User: The target is [ribosomal protein bS18]-alanine N-acetyltransferase from Gammaproteobacteria.

Target sequence: MAVRAAVPGDEVELAALDSLVNPSPWTAEQFVDACREQEDRYECALVMVCDEQPEGFVVYSRVLDEACIHNIAIRPAMQGAGLGQLLLTAALARLREAGAARCYLEVRESNMAAIGFYRRLGFESGGVRRNYYTTAAGREDAVLMSRQLIEQEC

Starting minibinder sequence: GMSEEERRRREEEDRRRRERYYREAKQYRDEVRSGRRRPLSPKKERQLNIVIELLQDPELPPRLLDPANRAFRRIASQ

Here is the predicted structure of the unmutated complex.
């Protein structure tokens, strides 16, 4: 089991993996920027691989000291073994090393397991974005969560 | 799975949000440069210029708009 940066050509497999777990799956085109080989890019992805098979990913970004987690997925058969925590921790470490001071994410309010997961990793709820997600029945609110990556000044 | 109508609506919402964020950041910079606001440190001014350039870029992925705006808000809240 290894973690590597996403590269051009990963987009189709990442989209396929996302479609297994995401109610609103990203298309391959939406992964292009995260897979771009470009110095000082603002958006990146880490891919978890086992025997060269992608088993999970995290897409994240940084603009100056502000970071965001945009999407995270673990193949269903690989869930329950702490792999999401490993991926997110790796992304946060890279963000901290790059100079990010804070990290934000949005999560469906109905996704209580993910909210609990993020809380165990130090994220706190900080607001709600009404009707942020599209569902089969209409729309769903997002919970905005955040954490500090470096010591904050009092 | 998004319908064409929903995709078009999302794109318009993103366009309006980018325009608003750009306008606010640029107005803040103009006010600093004209002396109507407290001067920024050289580091903060460079950071503000970076954010404004990102918001001007029509190819900036929409999911980066909020991170860019949060960076602007941090600079402006000094």
């Amino acid at each position: 089991m290894a973690v590597r940066a996403a590269v051009p050509g990963d987009e189709v497999e990442l989209a396929a993996l996302d479609s297994l777990v995401n109610p609103s799956p990203w298309t391959a085109e939406q992964f292009v920027d995260a897979c771009r080989e470009q110095e000082d890019r603002y958006e990146c992805a880490l891919v978890m691989v086992c025997d060269e098979q992608p088993e999970g990913f995290v897409v994240y970004s940084r603009v100056l000291d502000e970071a965001c987690i945009h999407n995270i997925a673990i193949r269903p058969a690989m869930q329950g073994a702490g792999l999401g925590q490993l991926l997110l921790t790796a992304a946060l470490a890279r963000l901290r090393e790059a100079g990010a001071a804070r990290c934000y994410l949005e999560v469906r309010e109905s996704n209580m397991a993910a909210i609990g997961f993020y809380r165990r990793l130090g994220f706190e709820s900080g607001g709600v974005r009404r009707n942020y997600y599209t569902t089969a029945a209409g729309r769903e609110d997002a919970v905005l969560m955040s954490r500090q990556l470096i010591e904050q000044e009092c | 799975g998004m319908s064409e109508e929903e995709r078009r609506r999302r794109e318009e919402e993103d366009r309006r949000r980018r325009e608003r964020y750009y306008r606010e950041a640029k107005q803040y910079r103009d006010e600093v440069r004209s002396g109507r606001r407290r001067p920024l440190s050289p580091k903060k001014e460079r950071q503000l210029n970076i954010v404004i350039e990102l918001l001007q870029d029509p190819e900036l992925p929409p999911r980066l708009l909020d991170p860019a705006n949060r960076a602007f808000r941090r600079i402006a809240s000094q």

Expert: The structures and binding outcomes discussed here are all computer predictions, not measurements.

User: What does I75G do, in the binder's third helix?

Expert: It ranks lower than the starting sequence. Binder I75 only grazes target L64, yet with glycine the binder has no reliable placement. Glycine both removes a hydrophobic side chain and tends to loosen helices, so either effect could be responsible.

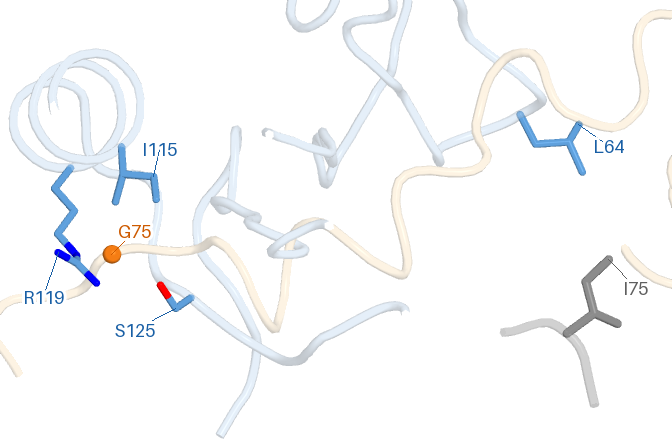
I75G is overlaid on the parent pose near target L64, I115, R119 and S125, with the old side chain gray, the new one orange and target residues blue. Here and below, any dashes link polar atoms that lie close in one sampled model; only those that persist from model to model count as bonds in the text.

User: What about L64Y, at the binder's own L64 in that helix?

Expert: This mutation is computed to be unfavorable. The leucine lightly touches target Y42, S61 and H70, while the tyrosine variant has no dependable pose. A larger, stiffer ring may be hard to fit there.

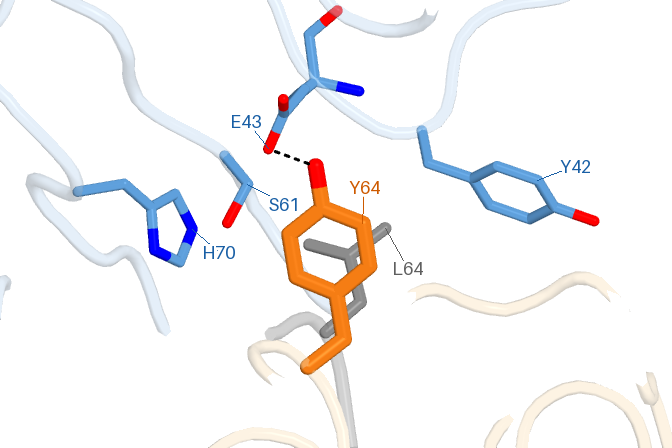
Binder L64Y is shown with target Y42, E43, S61 and H70.

User: How does R63F fare, one position earlier?

Expert: It is predicted to be damaging. Binder R63 lies against target W26, E43 and H70, forms a salt bridge with E43 and hydrogen-bonds to the backbone of Q30. Phenylalanine can make neither polar interaction, which may be why the variant's placement is uncertain.

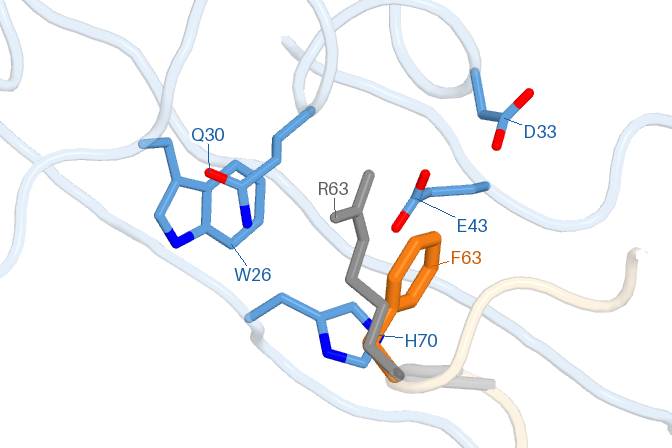
R63F is overlaid on the parent pose among target W26, Q30, D33, E43 and H70.

User: And R63K, which keeps the positive charge?

Expert: It also comes out behind in the prediction, without a trustworthy pose. Lysine could in principle pair with target E43, so charge alone seems insufficient. Arginine's flat guanidinium group may be needed to combine packing with hydrogen bonding.

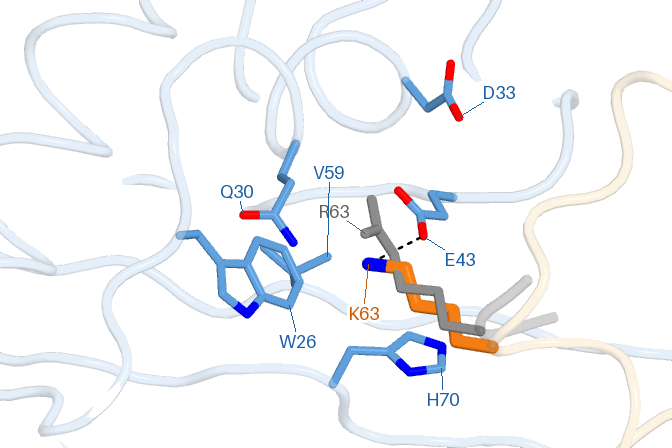
R63K is shown with target W26, Q30, D33, E43, V59 and H70.

User: What happens with a neutral amide there, R63N?

Expert: The variant is expected to be a weaker binder, and its position on the target is unresolved. Asparagine can hydrogen-bond, but it is uncharged and probably too short to reach arginine's partners. The parent sequence keeps R63.

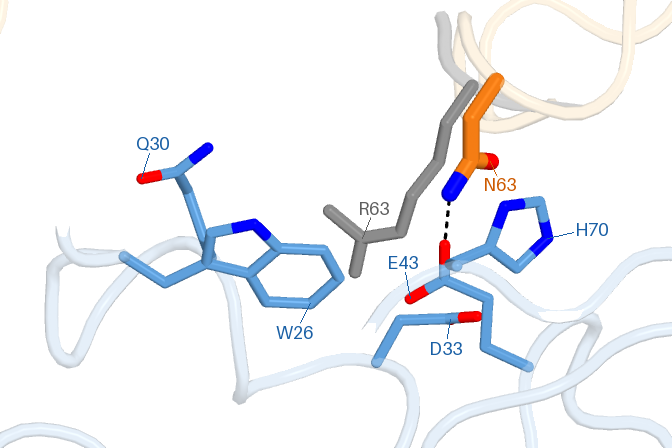
R63N is shown with target W26, Q30, D33, E43 and H70.

User: What does E6Q do in the first helix?

Expert: It is predicted to be tolerated, ranking about level with the parent sequence. Binder E6 only brushes target T134, so its charge may matter little. The glutamine variant cannot be placed reliably enough to describe its contacts, and it is not carried forward.

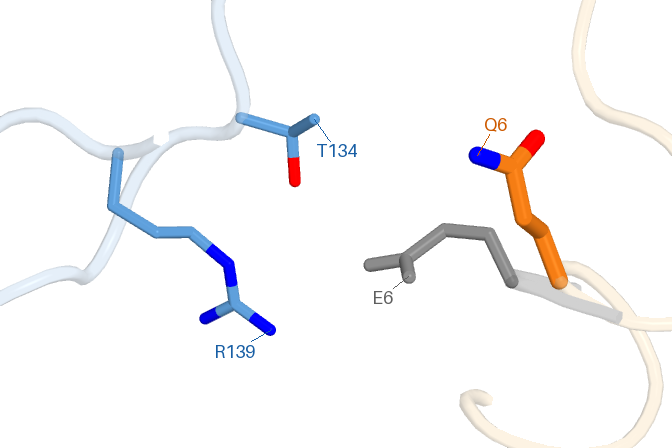
E6Q is shown with target T134 and R139.

User: How about Q47I in the second helix?

Expert: It ranks lower. Binder Q47 rests against target L64, whereas the isoleucine variant has no clear binding arrangement. A hydrophobic residue might seem a natural partner for leucine, but glutamine's longer, unbranched stem or its polar tip may suit this spot better.

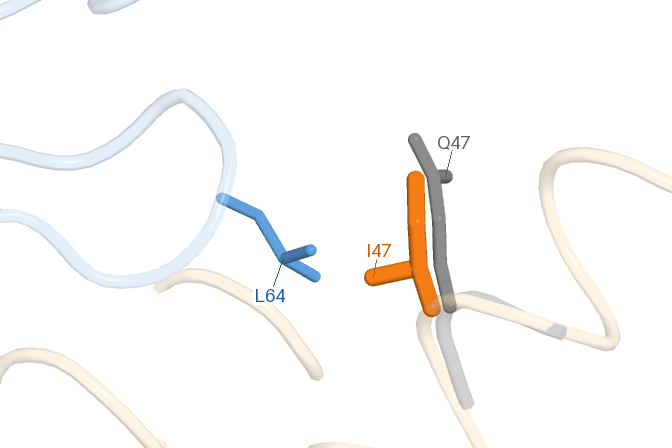
Q47I is overlaid on the parent pose beside target L64.

User: Back in the first helix, what about E6D?

Expert: The prediction is essentially unchanged. Aspartate keeps the negative charge on a shorter side chain and skims target T134 just as glutamate does. The position looks peripheral, and E6 stays.

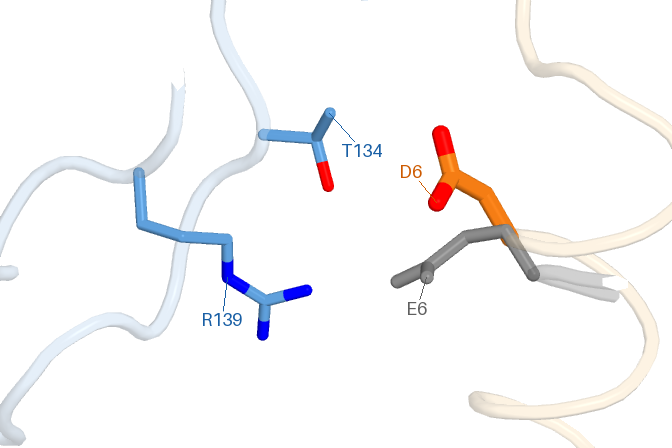
E6D is shown with target T134 and R139.

User: What is the effect of A68K in the third helix?

Expert: It is computed to be unfavorable. Binder A68 makes glancing contact with target V63, and with lysine no convincing pose emerges. A long, charged side chain may fit poorly beside that hydrophobic residue. The starting design remains the parent sequence.

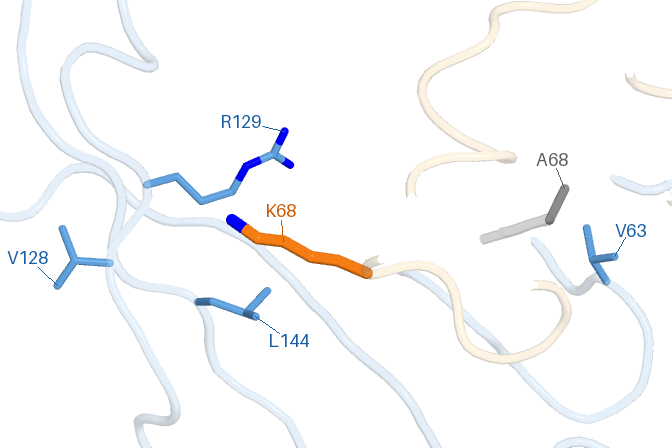
A68K is overlaid on the parent pose near target V63, V128, R129 and L144.

User: And P61Q, in the loop before the third helix?

Expert: This variant ranks far higher and becomes the parent sequence. Proline sits against target D33 but has no hydrogen to donate, whereas glutamine forms a hydrogen bond with it. Binder L64 also gains packing against target E43. The benefit may come from both the new bond and a less constrained loop that lets the helix settle.

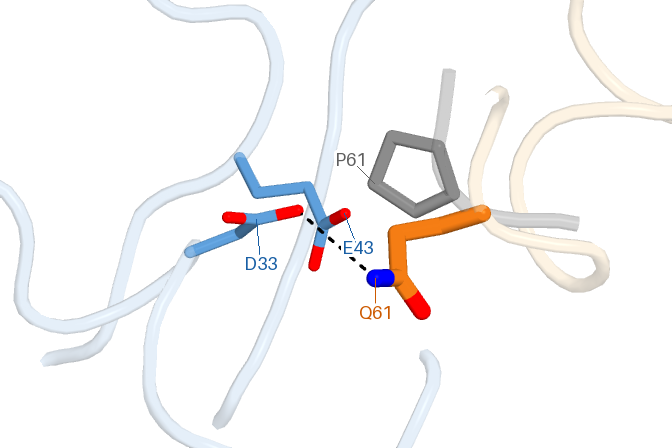
P61Q is shown with target D33 and E43.

User: With Q61 in place, what does L64Q do on the binder?

Expert: It comes out far behind in the prediction. The leucine packs against target Y42 and E43, but glutamine keeps only the E43 contact, and the hydrogen bond from binder Q61 to target D33 disappears. Binder D57 gains a hydrogen bond to target Y42, and binder E59 a salt bridge with target R36, but these evidently do not compensate. Taken with L64Y, this suggests that both leucine's size and its hydrophobicity matter.

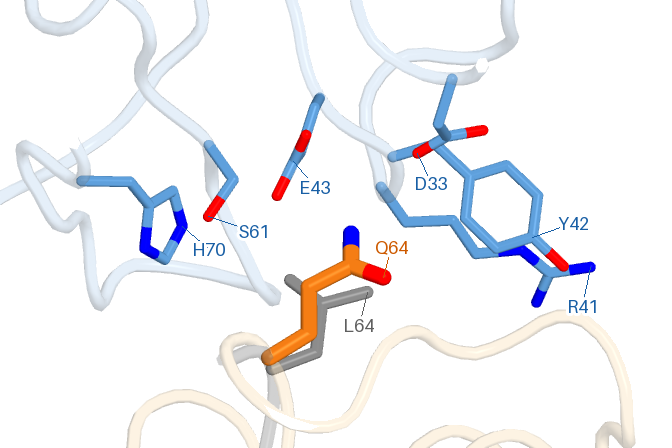
Binder L64Q is shown with target D33, R41, Y42, E43, S61 and H70.

User: How does A71N fare, further along that helix?

Expert: It is predicted to be severely damaging. Binder A71 nestles against target L64, and the asparagine variant has no reliable pose. A larger, polar group probably suits this hydrophobic contact poorly, and asparagine also favors helices less than alanine does.

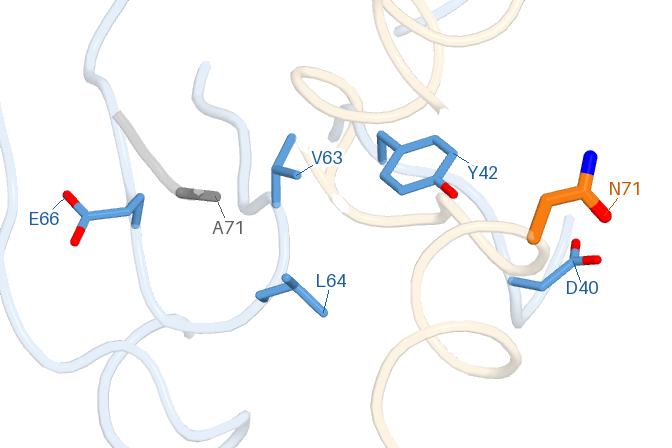
A71N is overlaid on the parent pose near target D40, Y42, V63, L64 and E66.

User: What about R10I in the first helix?

Expert: It ranks about the same, so R10 stays. The arginine hydrogen-bonds to the backbone of target Y132 but also lies near the positive target R139. Isoleucine makes no consistent contact, so losing the bond and relieving the repulsion may roughly cancel.

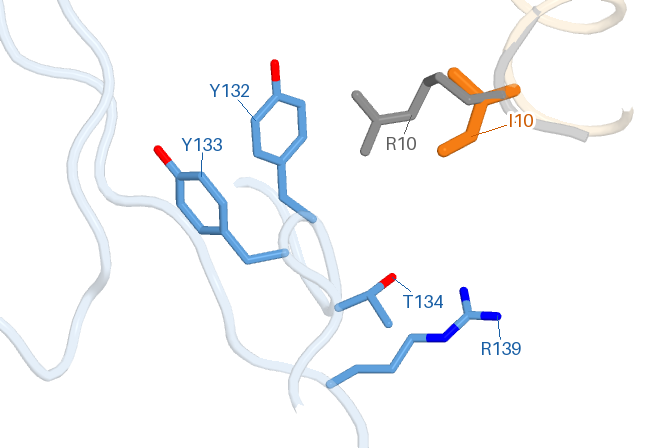
R10I is shown with target Y132, Y133, T134 and R139.

User: What does I75V do near the binder's C-terminus?

Expert: The variant is expected to be a much weaker binder. I75 still only grazes target L64, yet with valine the placement becomes uncertain. That slight contact does not explain so large an effect.

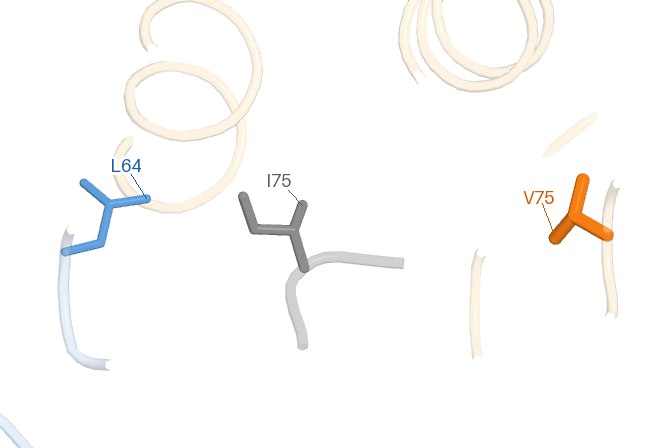
I75V is overlaid on the parent pose beside target L64.

User: And R70P, within the third helix?

Expert: It is computed to be highly unfavorable. Binder R70 lies along target E66 and Y104, while the proline variant has no well-defined pose. Proline removes that long side chain and probably distorts the helix, and this variant cannot separate the two effects.

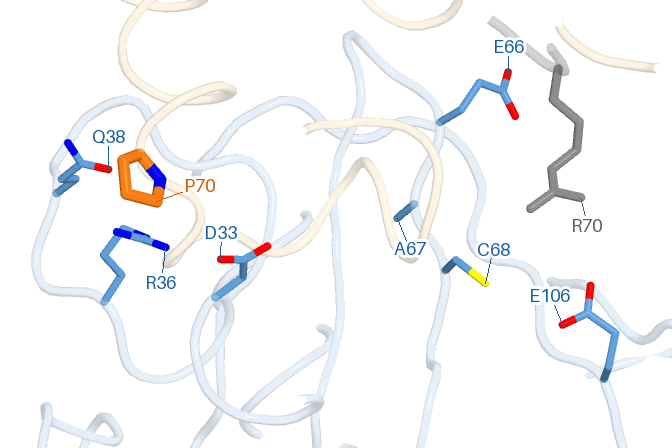
R70P is overlaid on the parent pose, with target residues including E66, A67, C68 and E106.

User: What happens with P67A in the same helix?

Expert: It is predicted to be advantageous, and it joins Q61 in the parent sequence. Proline contacts target V63 and C68, while alanine keeps V63 and meets E66 in place of C68. Alanine may allow a more regular helix while staying small enough to sit close to the target's strands.

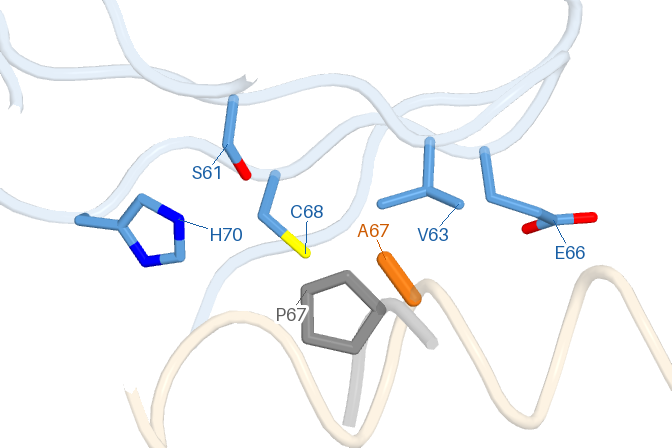
P67A is shown with target S61, V63, E66, C68 and H70.

User: How does A71I compare, one helical turn away?

Expert: It ranks lower than the parent sequence. Isoleucine keeps alanine's contact with target L64 and adds V63 and E66, while binder R70 trades packing against target E66 for a salt bridge with it. More contacts need not mean a better fit. Since asparagine also ranks lower here, the position seems to prefer a small, helix-friendly residue.

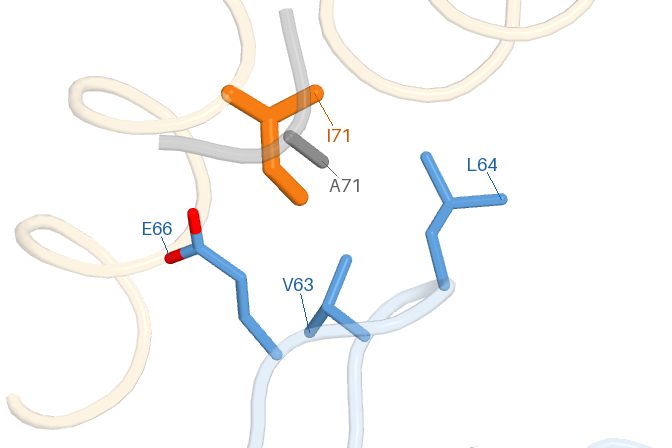
A71I is shown with target V63, L64 and E66.

User: What about Q47E in the second helix?

Expert: It comes out ahead in the prediction and is carried forward. Glutamate has nearly the shape of glutamine and still rests against target L64. Elsewhere, binder R74 loses its salt bridge with target E66, and in the resulting design it pairs with target D65. These contacts do not clearly explain why the added charge helps.

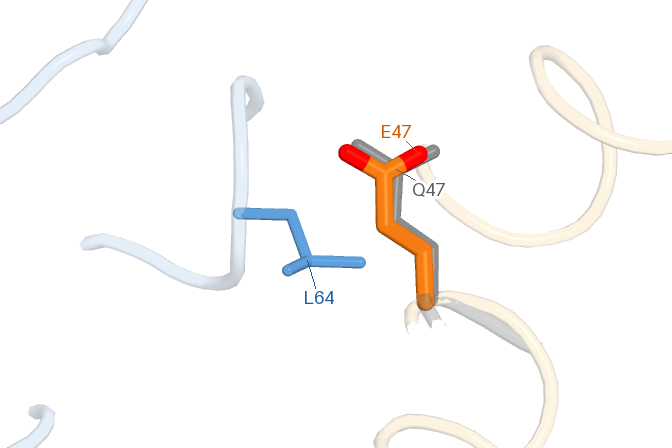
Q47E is shown beside target L64.

User: Which design ranks best overall?

Expert: The one combining Q47E, P61Q and P67A. It ranks far higher than the starting design, and its interface is predicted with confidence.

Final sequence: GMSEEERRRREEEDRRRRERYYREAKQYRDEVRSGRRRPLSPKKERELNIVIELLQDPELQPRLLDAANRAFRRIASQ

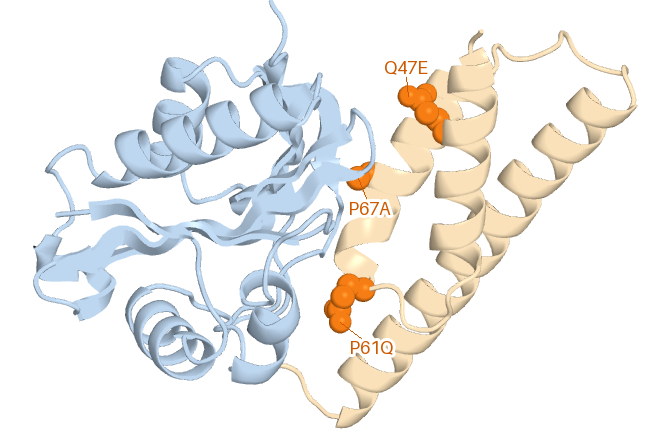
The final complex shows the target in pale blue and the binder in pale orange, with the side chains changed by Q47E, P61Q and P67A as orange spheres.

User: What does this target want from a binder?

Expert: The predictions favor an interface carried by the binder's third helix and the loop before it. At binder position 63 they prefer arginine, which combines packing against target W26 and H70, a salt bridge to E43 and a hydrogen bond to the Q30 backbone. Nearby, they favor glutamine at 61 to hydrogen-bond with target D33, and leucine at 64 against target Y42 and E43.

Around target V63 and L64, they favor alanine at binder positions 67, 68 and 71, with isoleucine retained at 75 and glutamate at 47. Binder I50 and L54 add hydrophobic packing, and binder D66 and R74 form salt bridges with target R129 and D65, respectively, though no variant tests those four positions. Binder R70 lies against target E66 and Y104, while binder positions 6 and 10 appear indifferent to the mutations tried.

The predictions argue against replacing binder R63, even with lysine, and against tyrosine or glutamine at 64, larger side chains at 68 or 71, smaller ones at 75, isoleucine at 47, and proline at 61, 67 or 70.